Designing a nanobody against MalT

The target is the helix-turn-helix transcriptional regulator MalT from Methylobacterium oxalidis, possibly just one domain of it.

Target sequence: MKEPQKILSLTPGILKLSDTFTHREKEIINCVLLGLSNREIASELFISENTVKTHLYNIYQKYGVRNRTSLLHKLNHKP

Starting nanobody: QVQLQESGGGLVQPGGSLRLSCAASGSISSINQMGWYRQAPGKQREQVATIDDDESPDYADSVKGRFTISRDNAKNTVYLQMNSLKPEDTAVYYCNAMILVSDDGAEHSWGQGTQVTVSS

Computed backbone of the complex, before any changes:
Amino acid sequence: MKEPQKILSLTPGILKLSDTFTHREKEIINCVLLGLSNREIASELFISENTVKTHLYNIYQKYGVRNRTSLLHKLNHKP
Amino acid sequence: QVQLQESGGGLVQPGGSLRLSCAASGSISSINQMGWYRQAPGKQREQVATIDDDESPDYADSVKGRFTISRDNAKNTVYLQMNSLKPEDTAVYYCNAMILVSDDGAEHSWGQGTQVTVSS
Repeated sequence: MKEPQKILSLTPGILKLSDTFTHREKEIINCVLLGLSNREIASELFISENTVKTHLYNIYQKYGVRNRTSLLHKLNHKP
Repeated sequence: QVQLQESGGGLVQPGGSLRLSCAASGSISSINQMGWYRQAPGKQREQVATIDDDESPDYADSVKGRFTISRDNAKNTVYLQMNSLKPEDTAVYYCNAMILVSDDGAEHSWGQGTQVTVSS
């Protein structure tokens, strides 16, 4: 109840992301949806793998999930 | 453990500038990310800017183009240069250091906060 609940409407190939994510976080979320590994994300965005991990952790906290599998589930489905 | 010491807050007129500093000590080789968060009265704490150990910066949309985060690796210090300040930037600014301890876990260290007030 502390944050507004919104049912995300997902379109194929494109995710509409909330304003709580930074620009870099949105880029990483899109890479995750494309099925890229952390190493592939790091290569694609020209950042270190450790930086990918820190952004993913921050994304998990913002979405209230614990890992990549839960992130994908929440982004693609409703519980 | 990581200890953080902040400085540089204060009172400034709209359009003015301030530079915040955050010096890290302790287990600093383990730090993956440092950055600045802020909290205005009655609002949630929000991310302002971060910089990772590869020096990759990231910014909230509300400050992009006005604020610049940087680091001095020799001093283990992170700076936030705040230009074109607006009354909406008024908040307590907190330094944060993040250490990843697992694939899905992290430890955070926080500074005590420094007040930034933008008012005529």

The site comprises the target's helical residues N50, T51, K53, T54, H55, Y57, N58, Y60 and Q61, and its loop residues T22, I47, S48 and R66. All structures and binding effects here are inferred by computation, not observed. Numbering is sequential along each chain, not by an antibody scheme. Substitutions are always in the binder, and each variant is compared with the parent sequence, the best design so far.

What verdict would you give D58L/M98F/L100Q/G105E for binding the target? Prediction: Very unfavourable; binding falls sharply. The parent's D58, in CDR2, hydrogen-bonds to target T22, while its CDR3 residues M98 and L100 pack against target T54 and Y57. The variant has no reliable pose, and no single substitution can be blamed.

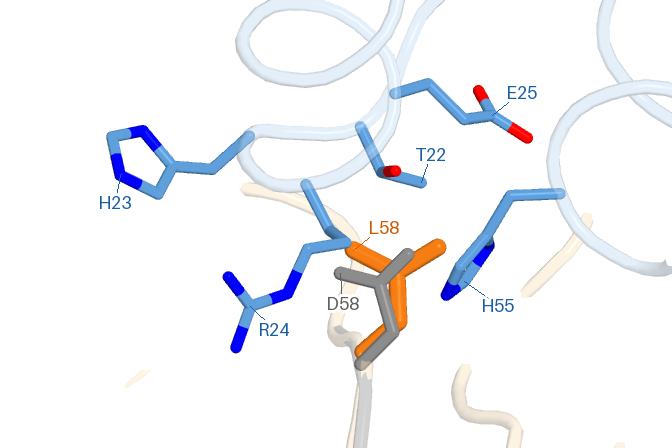
D58L, overlaid on the parent's pose, near target T22, R24 and H55, with the old side chain gray, the new one orange and target residues blue. These views use one predicted model apiece and draw its polar contacts as dashes; some don't hold up in repeat predictions, and the text doesn't count them.

Would the binder bind better or worse after D53Y/L100F? Prediction: Much worse. Binder D53, in CDR2, only grazes the target, but L100 rests against target K53, T54 and Y57. Either aromatic ring might crowd the interface, though the uncertain pose leaves this unresolved.

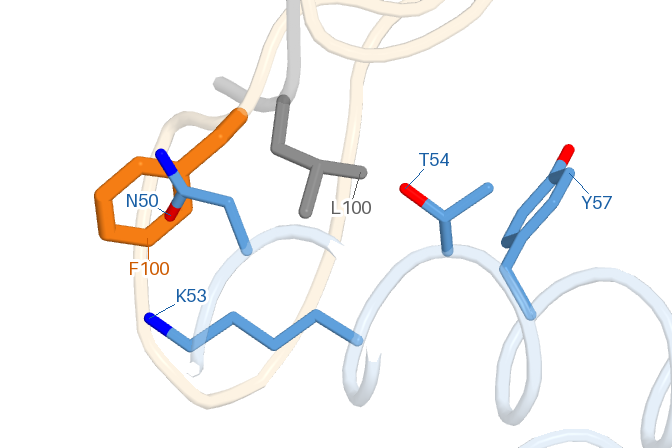
L100F beside target N50, K53, T54 and Y57.

Rank S56A against the parent sequence: which binds more strongly? Prediction: The parent does. Its CDR2 residue S56 lightly brushes target R24, I47 and T51, and alanine leaves no dependable pose. The hydroxyl may matter, but such faint contacts do not explain the decline.

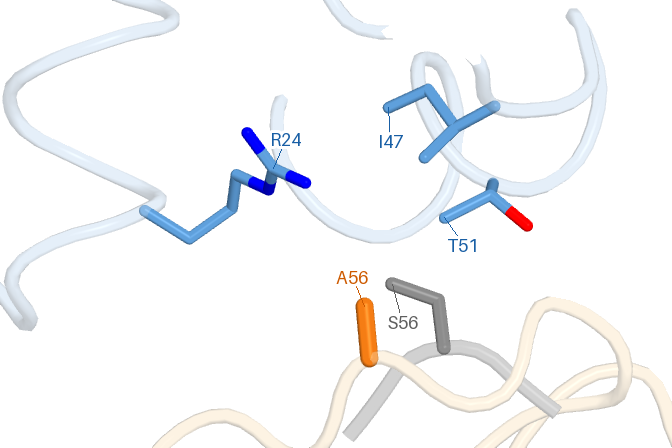
S56A near target R24, I47 and T51.

If we introduce N32S, should the binder improve? Prediction: No, expect a decline. Binder N32, in CDR1, packs against target T54. Serine may be too short to keep that contact, and the variant's placement becomes uncertain.

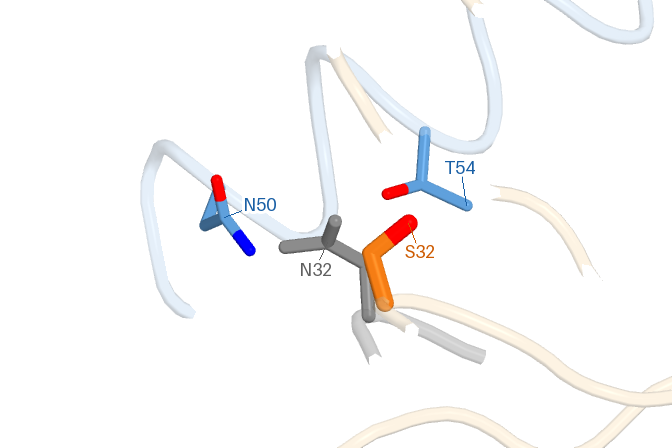
N32S beside target N50 and T54.

What is your verdict on Q33G/D58F? Prediction: Strongly unfavourable. The parent's Q33, in CDR1, hydrogen-bonds to target N58, and its D58 to target T22. Neither new side chain can form such a bond, which may be why no convincing pose emerges.

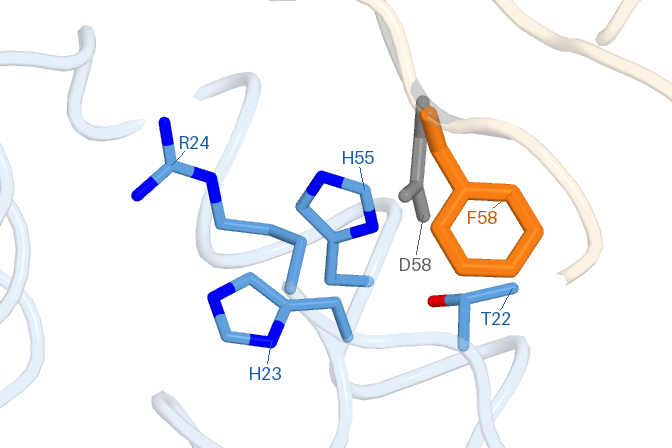
D58F, overlaid on the parent's pose, near target T22, R24 and H55.

Would binding be better or worse after D103W? Prediction: Neither; it should be similar. Binder D103, in CDR3, just reaches target Y60, and tryptophan finds no lasting contact. Elsewhere, binder K64 gains a hydrogen bond to target H23 while binder D52 loses its bond to target T54. The parent stays.

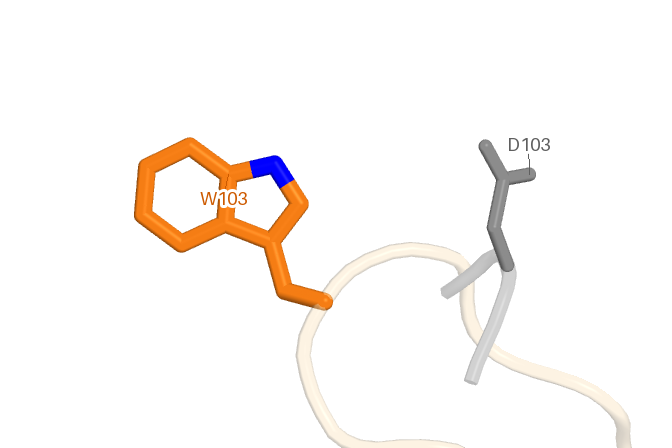
D103W, with the parent overlaid on the new pose and no target residue close enough to draw.

Which binds more strongly, Q33E/D54Y/D58P/L100I or the parent? Prediction: The parent, by far. All these positions touch the target, notably D54 in CDR2, whose small carboxylate accepts hydrogen bonds from target S48 and T51. Tyrosine probably fits poorly there, but with several changes and no trustworthy pose, the cause stays open.

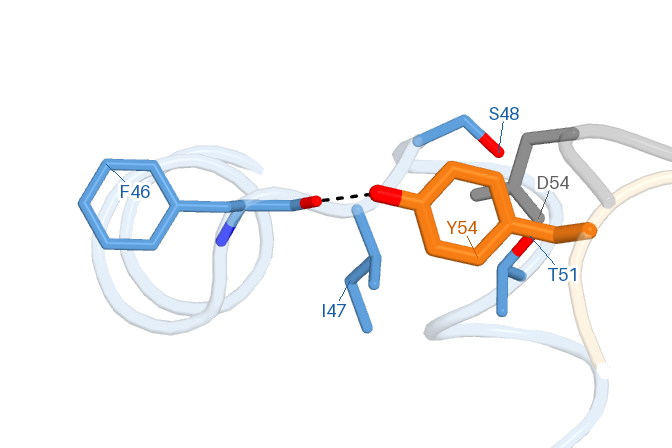
D54Y beside target F46, I47, S48 and T51.

Should we expect M98L to improve the binder? Prediction: Yes, improvement is expected. Methionine packs against target T54 and Y57, whereas leucine keeps only T54. However, binder Q33, L100 and D104 gain packing with target T54, N50 and N67 respectively, and binder D58 no longer lies near the like charge of target E25. The shorter, branched side chain may let its neighbours settle better. M98L is carried forward.

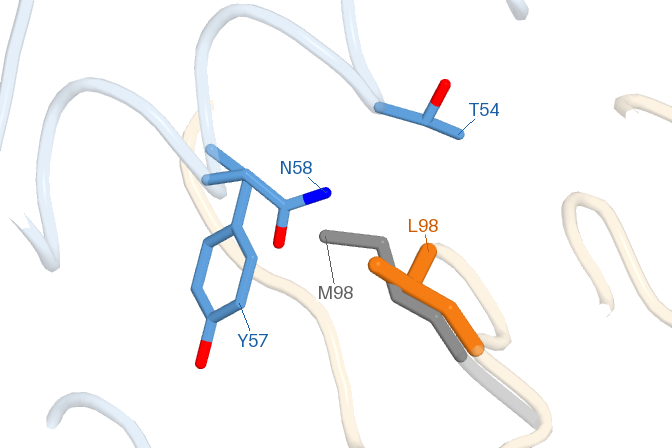
M98L near target T54, Y57 and N58, with the parent overlaid on the new pose.

How would you judge S56G/D58E/L98Q/L100M? Prediction: Very unfavourable; binding drops steeply. In this parent, binder S56 and D58 hydrogen-bond to target R24 and T22 respectively, and both leucines pack against target T54. Losing the hydroxyl or making position 98 polar could each hurt, but the variant gives no credible pose to examine.

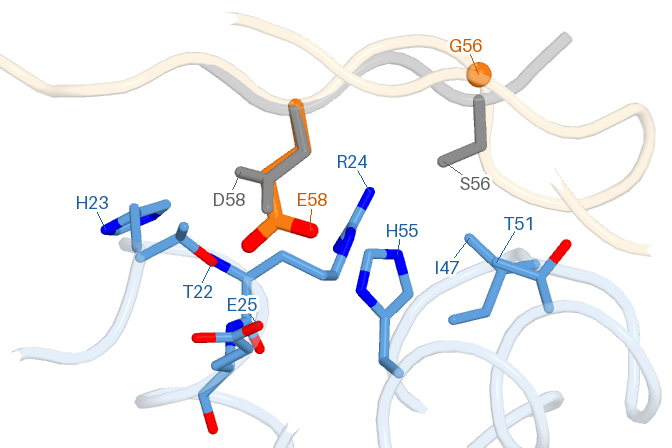
D58E and S56G, overlaid on the parent's pose, near target T22, R24, E25 and T51.

Would the binder bind better or worse after D52Y/D53E/P57T/D104Y? Prediction: Better. In CDR2, Y52 trades aspartate's hydrogen bond to target T54 for packing across target T51, T54 and H55. The longer E53 reaches a hydrogen bond with target N50, while binder T57, like the proline, makes no steady contact. In CDR3, Y104 lies against target R66 and N67, where aspartate met Y60 and N67. The pose shifts, and binder D58 loses its bond to target T22. Broader aromatic packing plausibly helps, though the credit is shared. The whole set enters the parent sequence.

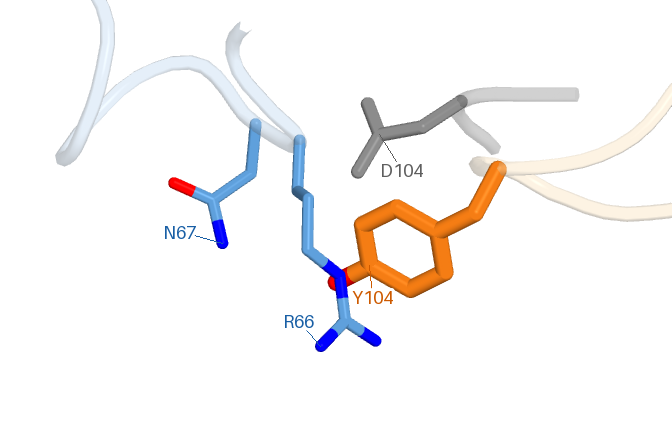
D104Y beside target R66 and N67, with the parent overlaid on the new pose.

Rank N32R/Y104R against the parent: which binds more strongly? Prediction: The parent, by a wide margin. Binder R32 scarcely reaches target T54, where asparagine packed, and R104 loses tyrosine's contacts with target R66 and N67, perhaps repelled by R66. The pose moves, and binder L100 comes away from target K53 and Y57.

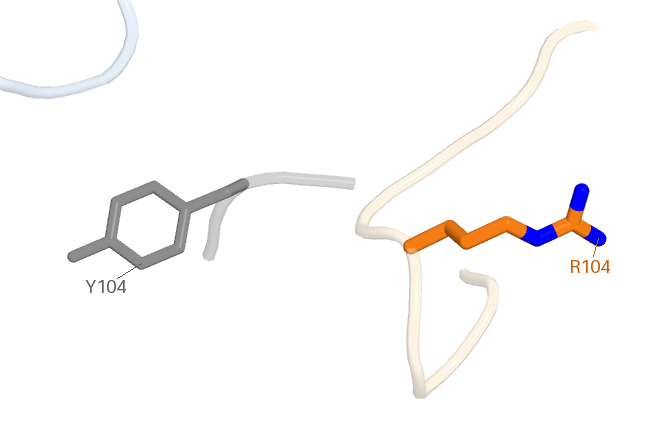
Y104R, with the parent overlaid on the new pose and no target residue close enough to draw.

If we introduce D54E, should the binder improve? Prediction: No, expect weaker binding. Glutamate still hydrogen-bonds to target S48 and T51 and packs against target I47, but it loses aspartate's packing with S48 and its bond to that residue's backbone. With charge unchanged, the extra length seems to be the problem.

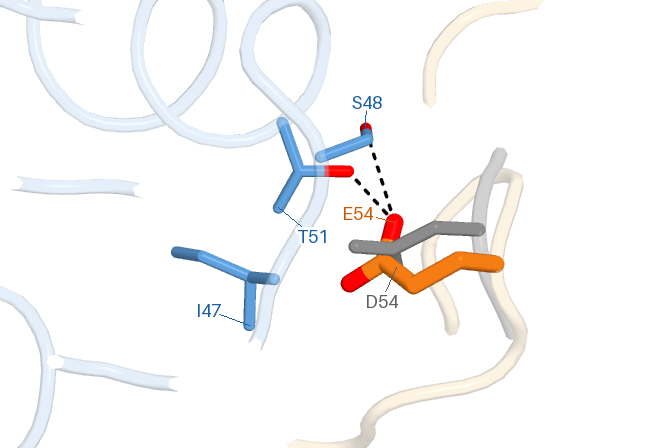
D54E beside target I47, S48 and T51.

What verdict would you give S56T/D58Y? Prediction: Favourable; binding goes up. Binder D58 by now only skims target T22, R24 and H55, whereas tyrosine packs against T22. Binder T56 keeps a hydroxyl and serine's faint contacts with target I47 and T51. The pose adjusts, and binder N32 gains a hydrogen bond to target T54. The ring may fill space that aspartate leaves empty, although neither substitution is tested alone. Both are kept.

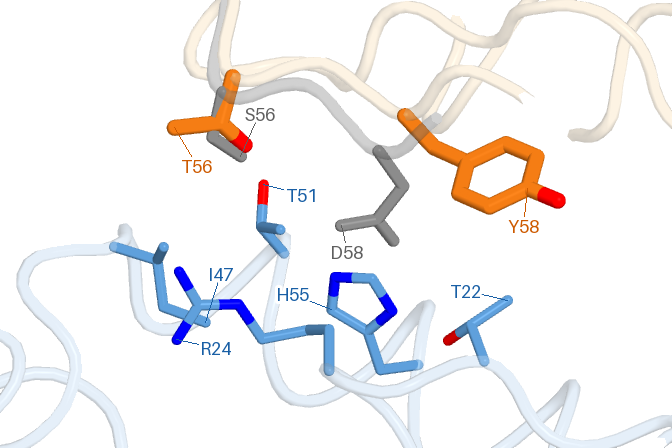
D58Y and S56T near target T22, R24, I47, T51 and H55.

Would binding be better or worse after Y52L/E53H/D54Y/G105I? Prediction: Far worse. The variant gives up the binder's Y52 ring over target T51, T54 and H55, along with both carboxylates that now hydrogen-bond to target S48. No secure pose remains, suggesting that this stretch of CDR2 anchors the binder.

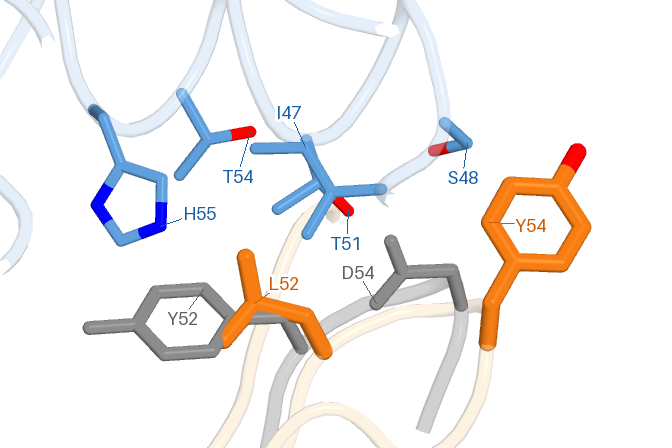
D54Y and Y52L, overlaid on the parent's pose, near target S48, T51, T54 and H55.

Which binds more strongly, H108E or the parent? Prediction: Neither; they look equivalent. This CDR3 histidine only brushes target Y57 and glutamate makes no steady contact, so little seems at stake. The parent is retained.

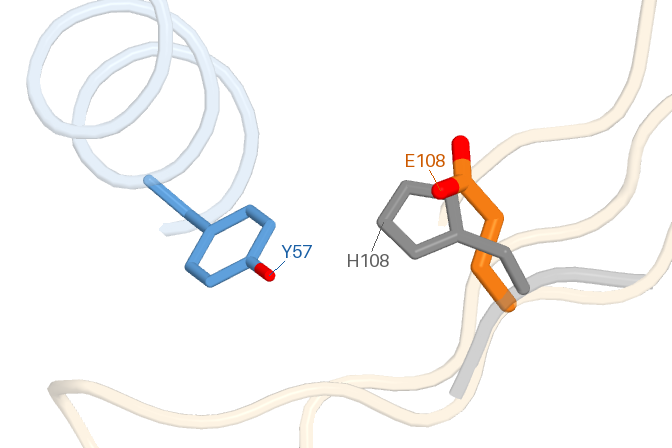
H108E near target Y57.

Should we expect M34I/G105R to improve the binder? Prediction: No, expect no meaningful change. Binder position 34, in CDR1, stays off the target, and arginine at 105 in CDR3 grazes target Y57 as glycine does. Binder N32 loses its hydrogen bond to target T54 at no evident cost. Neither substitution is kept.

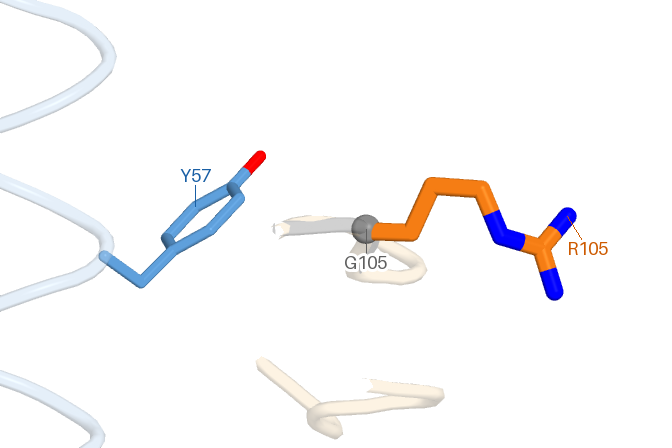
G105R near target Y57.

What is your verdict on Y58I/L100F? Prediction: Highly unfavourable. The binder loses the ring that rests on target T22 and puts a bulkier residue against target K53 and Y57, leaving its pose unresolved. L100F again accompanies a large decline, hinting at limited room, though it never appears alone.

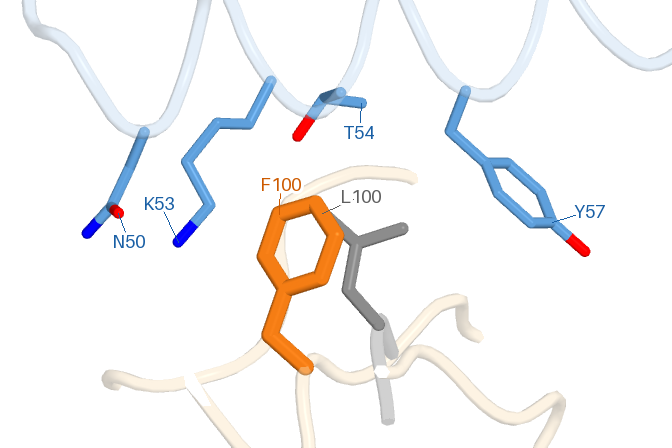
L100F beside target N50, K53, T54 and Y57.

Would the binder bind better or worse after Y52L/L98N/L100A/D103K? Prediction: Much worse. Both parent leucines now pack against target Y57. Polar asparagine and small alanine probably cover that ring poorly, while leucine at binder position 52 offers target T51, T54 and H55 less surface. No reliable pose is found.

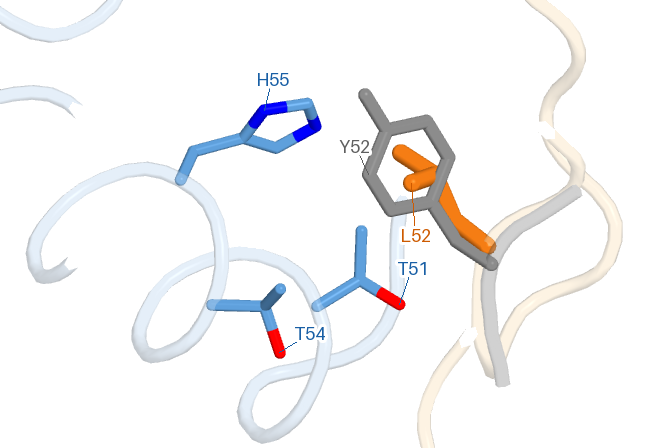
Y52L, overlaid on the parent's pose, near target T51, T54 and H55.

Rank N32D/E53D/L98I/H108E against the parent: which binds more strongly? Prediction: The parent does. Binder D32 leaves target T54 to hydrogen-bond with target N50. Binder D53 bonds to target N50 and T51 as well as S48, I98 keeps leucine's packing on target Y57, and E108 bonds to that tyrosine. The added bonds do not account for a decline; the lost T54 contact or the cost of burying carboxylates may outweigh them.

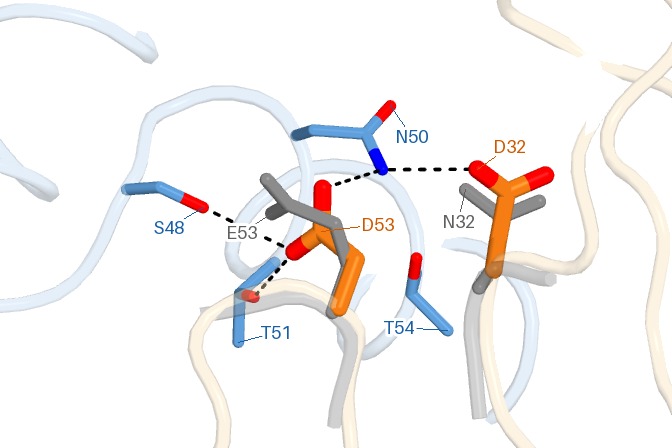
E53D and N32D beside target S48, N50, T51 and T54.

The best design overall carries D52Y/D53E/S56T/P57T/D58Y/M98L/D104Y. It is predicted to bind far better than the starting nanobody, with a confidently modelled interface.

Final sequence: QVQLQESGGGLVQPGGSLRLSCAASGSISSINQMGWYRQAPGKQREQVATIYEDETTYYADSVKGRFTISRDNAKNTVYLQMNSLKPEDTAVYYCNALILVSDYGAEHSWGQGTQVTVSS

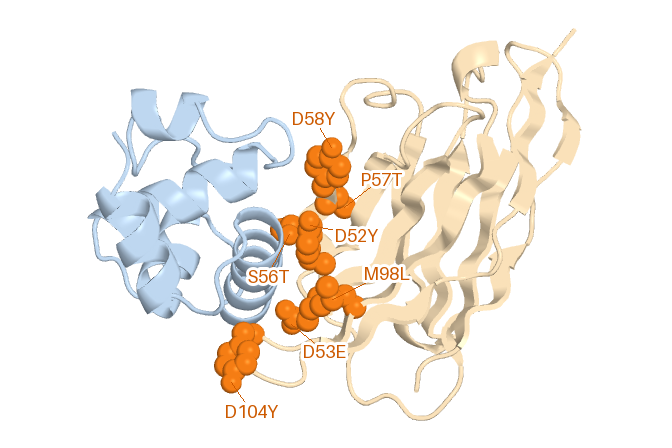
The final complex, with the target pale blue, the binder pale orange and side chains that differ from the start as orange spheres.

The predictions favour a binder with polar anchors flanked by packing side chains. Binder position 54 needs a short aspartate to hydrogen-bond with target T51 and the backbone of target S48, with binder E53 alongside. In CDR1, the amides N32 and Q33 suit target T54 and N58. Leucines at binder positions 98 and 100 cover target Y57, the latter also reaching target K53. Tyrosines appear to suit binder position 52 over target T51, T54 and H55, position 58 against target T22, and position 104 against target R66, although each arrives with other substitutions. A small hydroxyl-bearing residue is favoured at binder position 56.

The predictions argue against lengthening binder D54 or replacing N32 and, less certainly, against altering L100, making position 98 polar or placing a positive charge near target R66. The substitutions tried at binder positions 34, 103, 105 and 108 offer no predicted gain, and extra hydrogen bonds alone do not ensure one.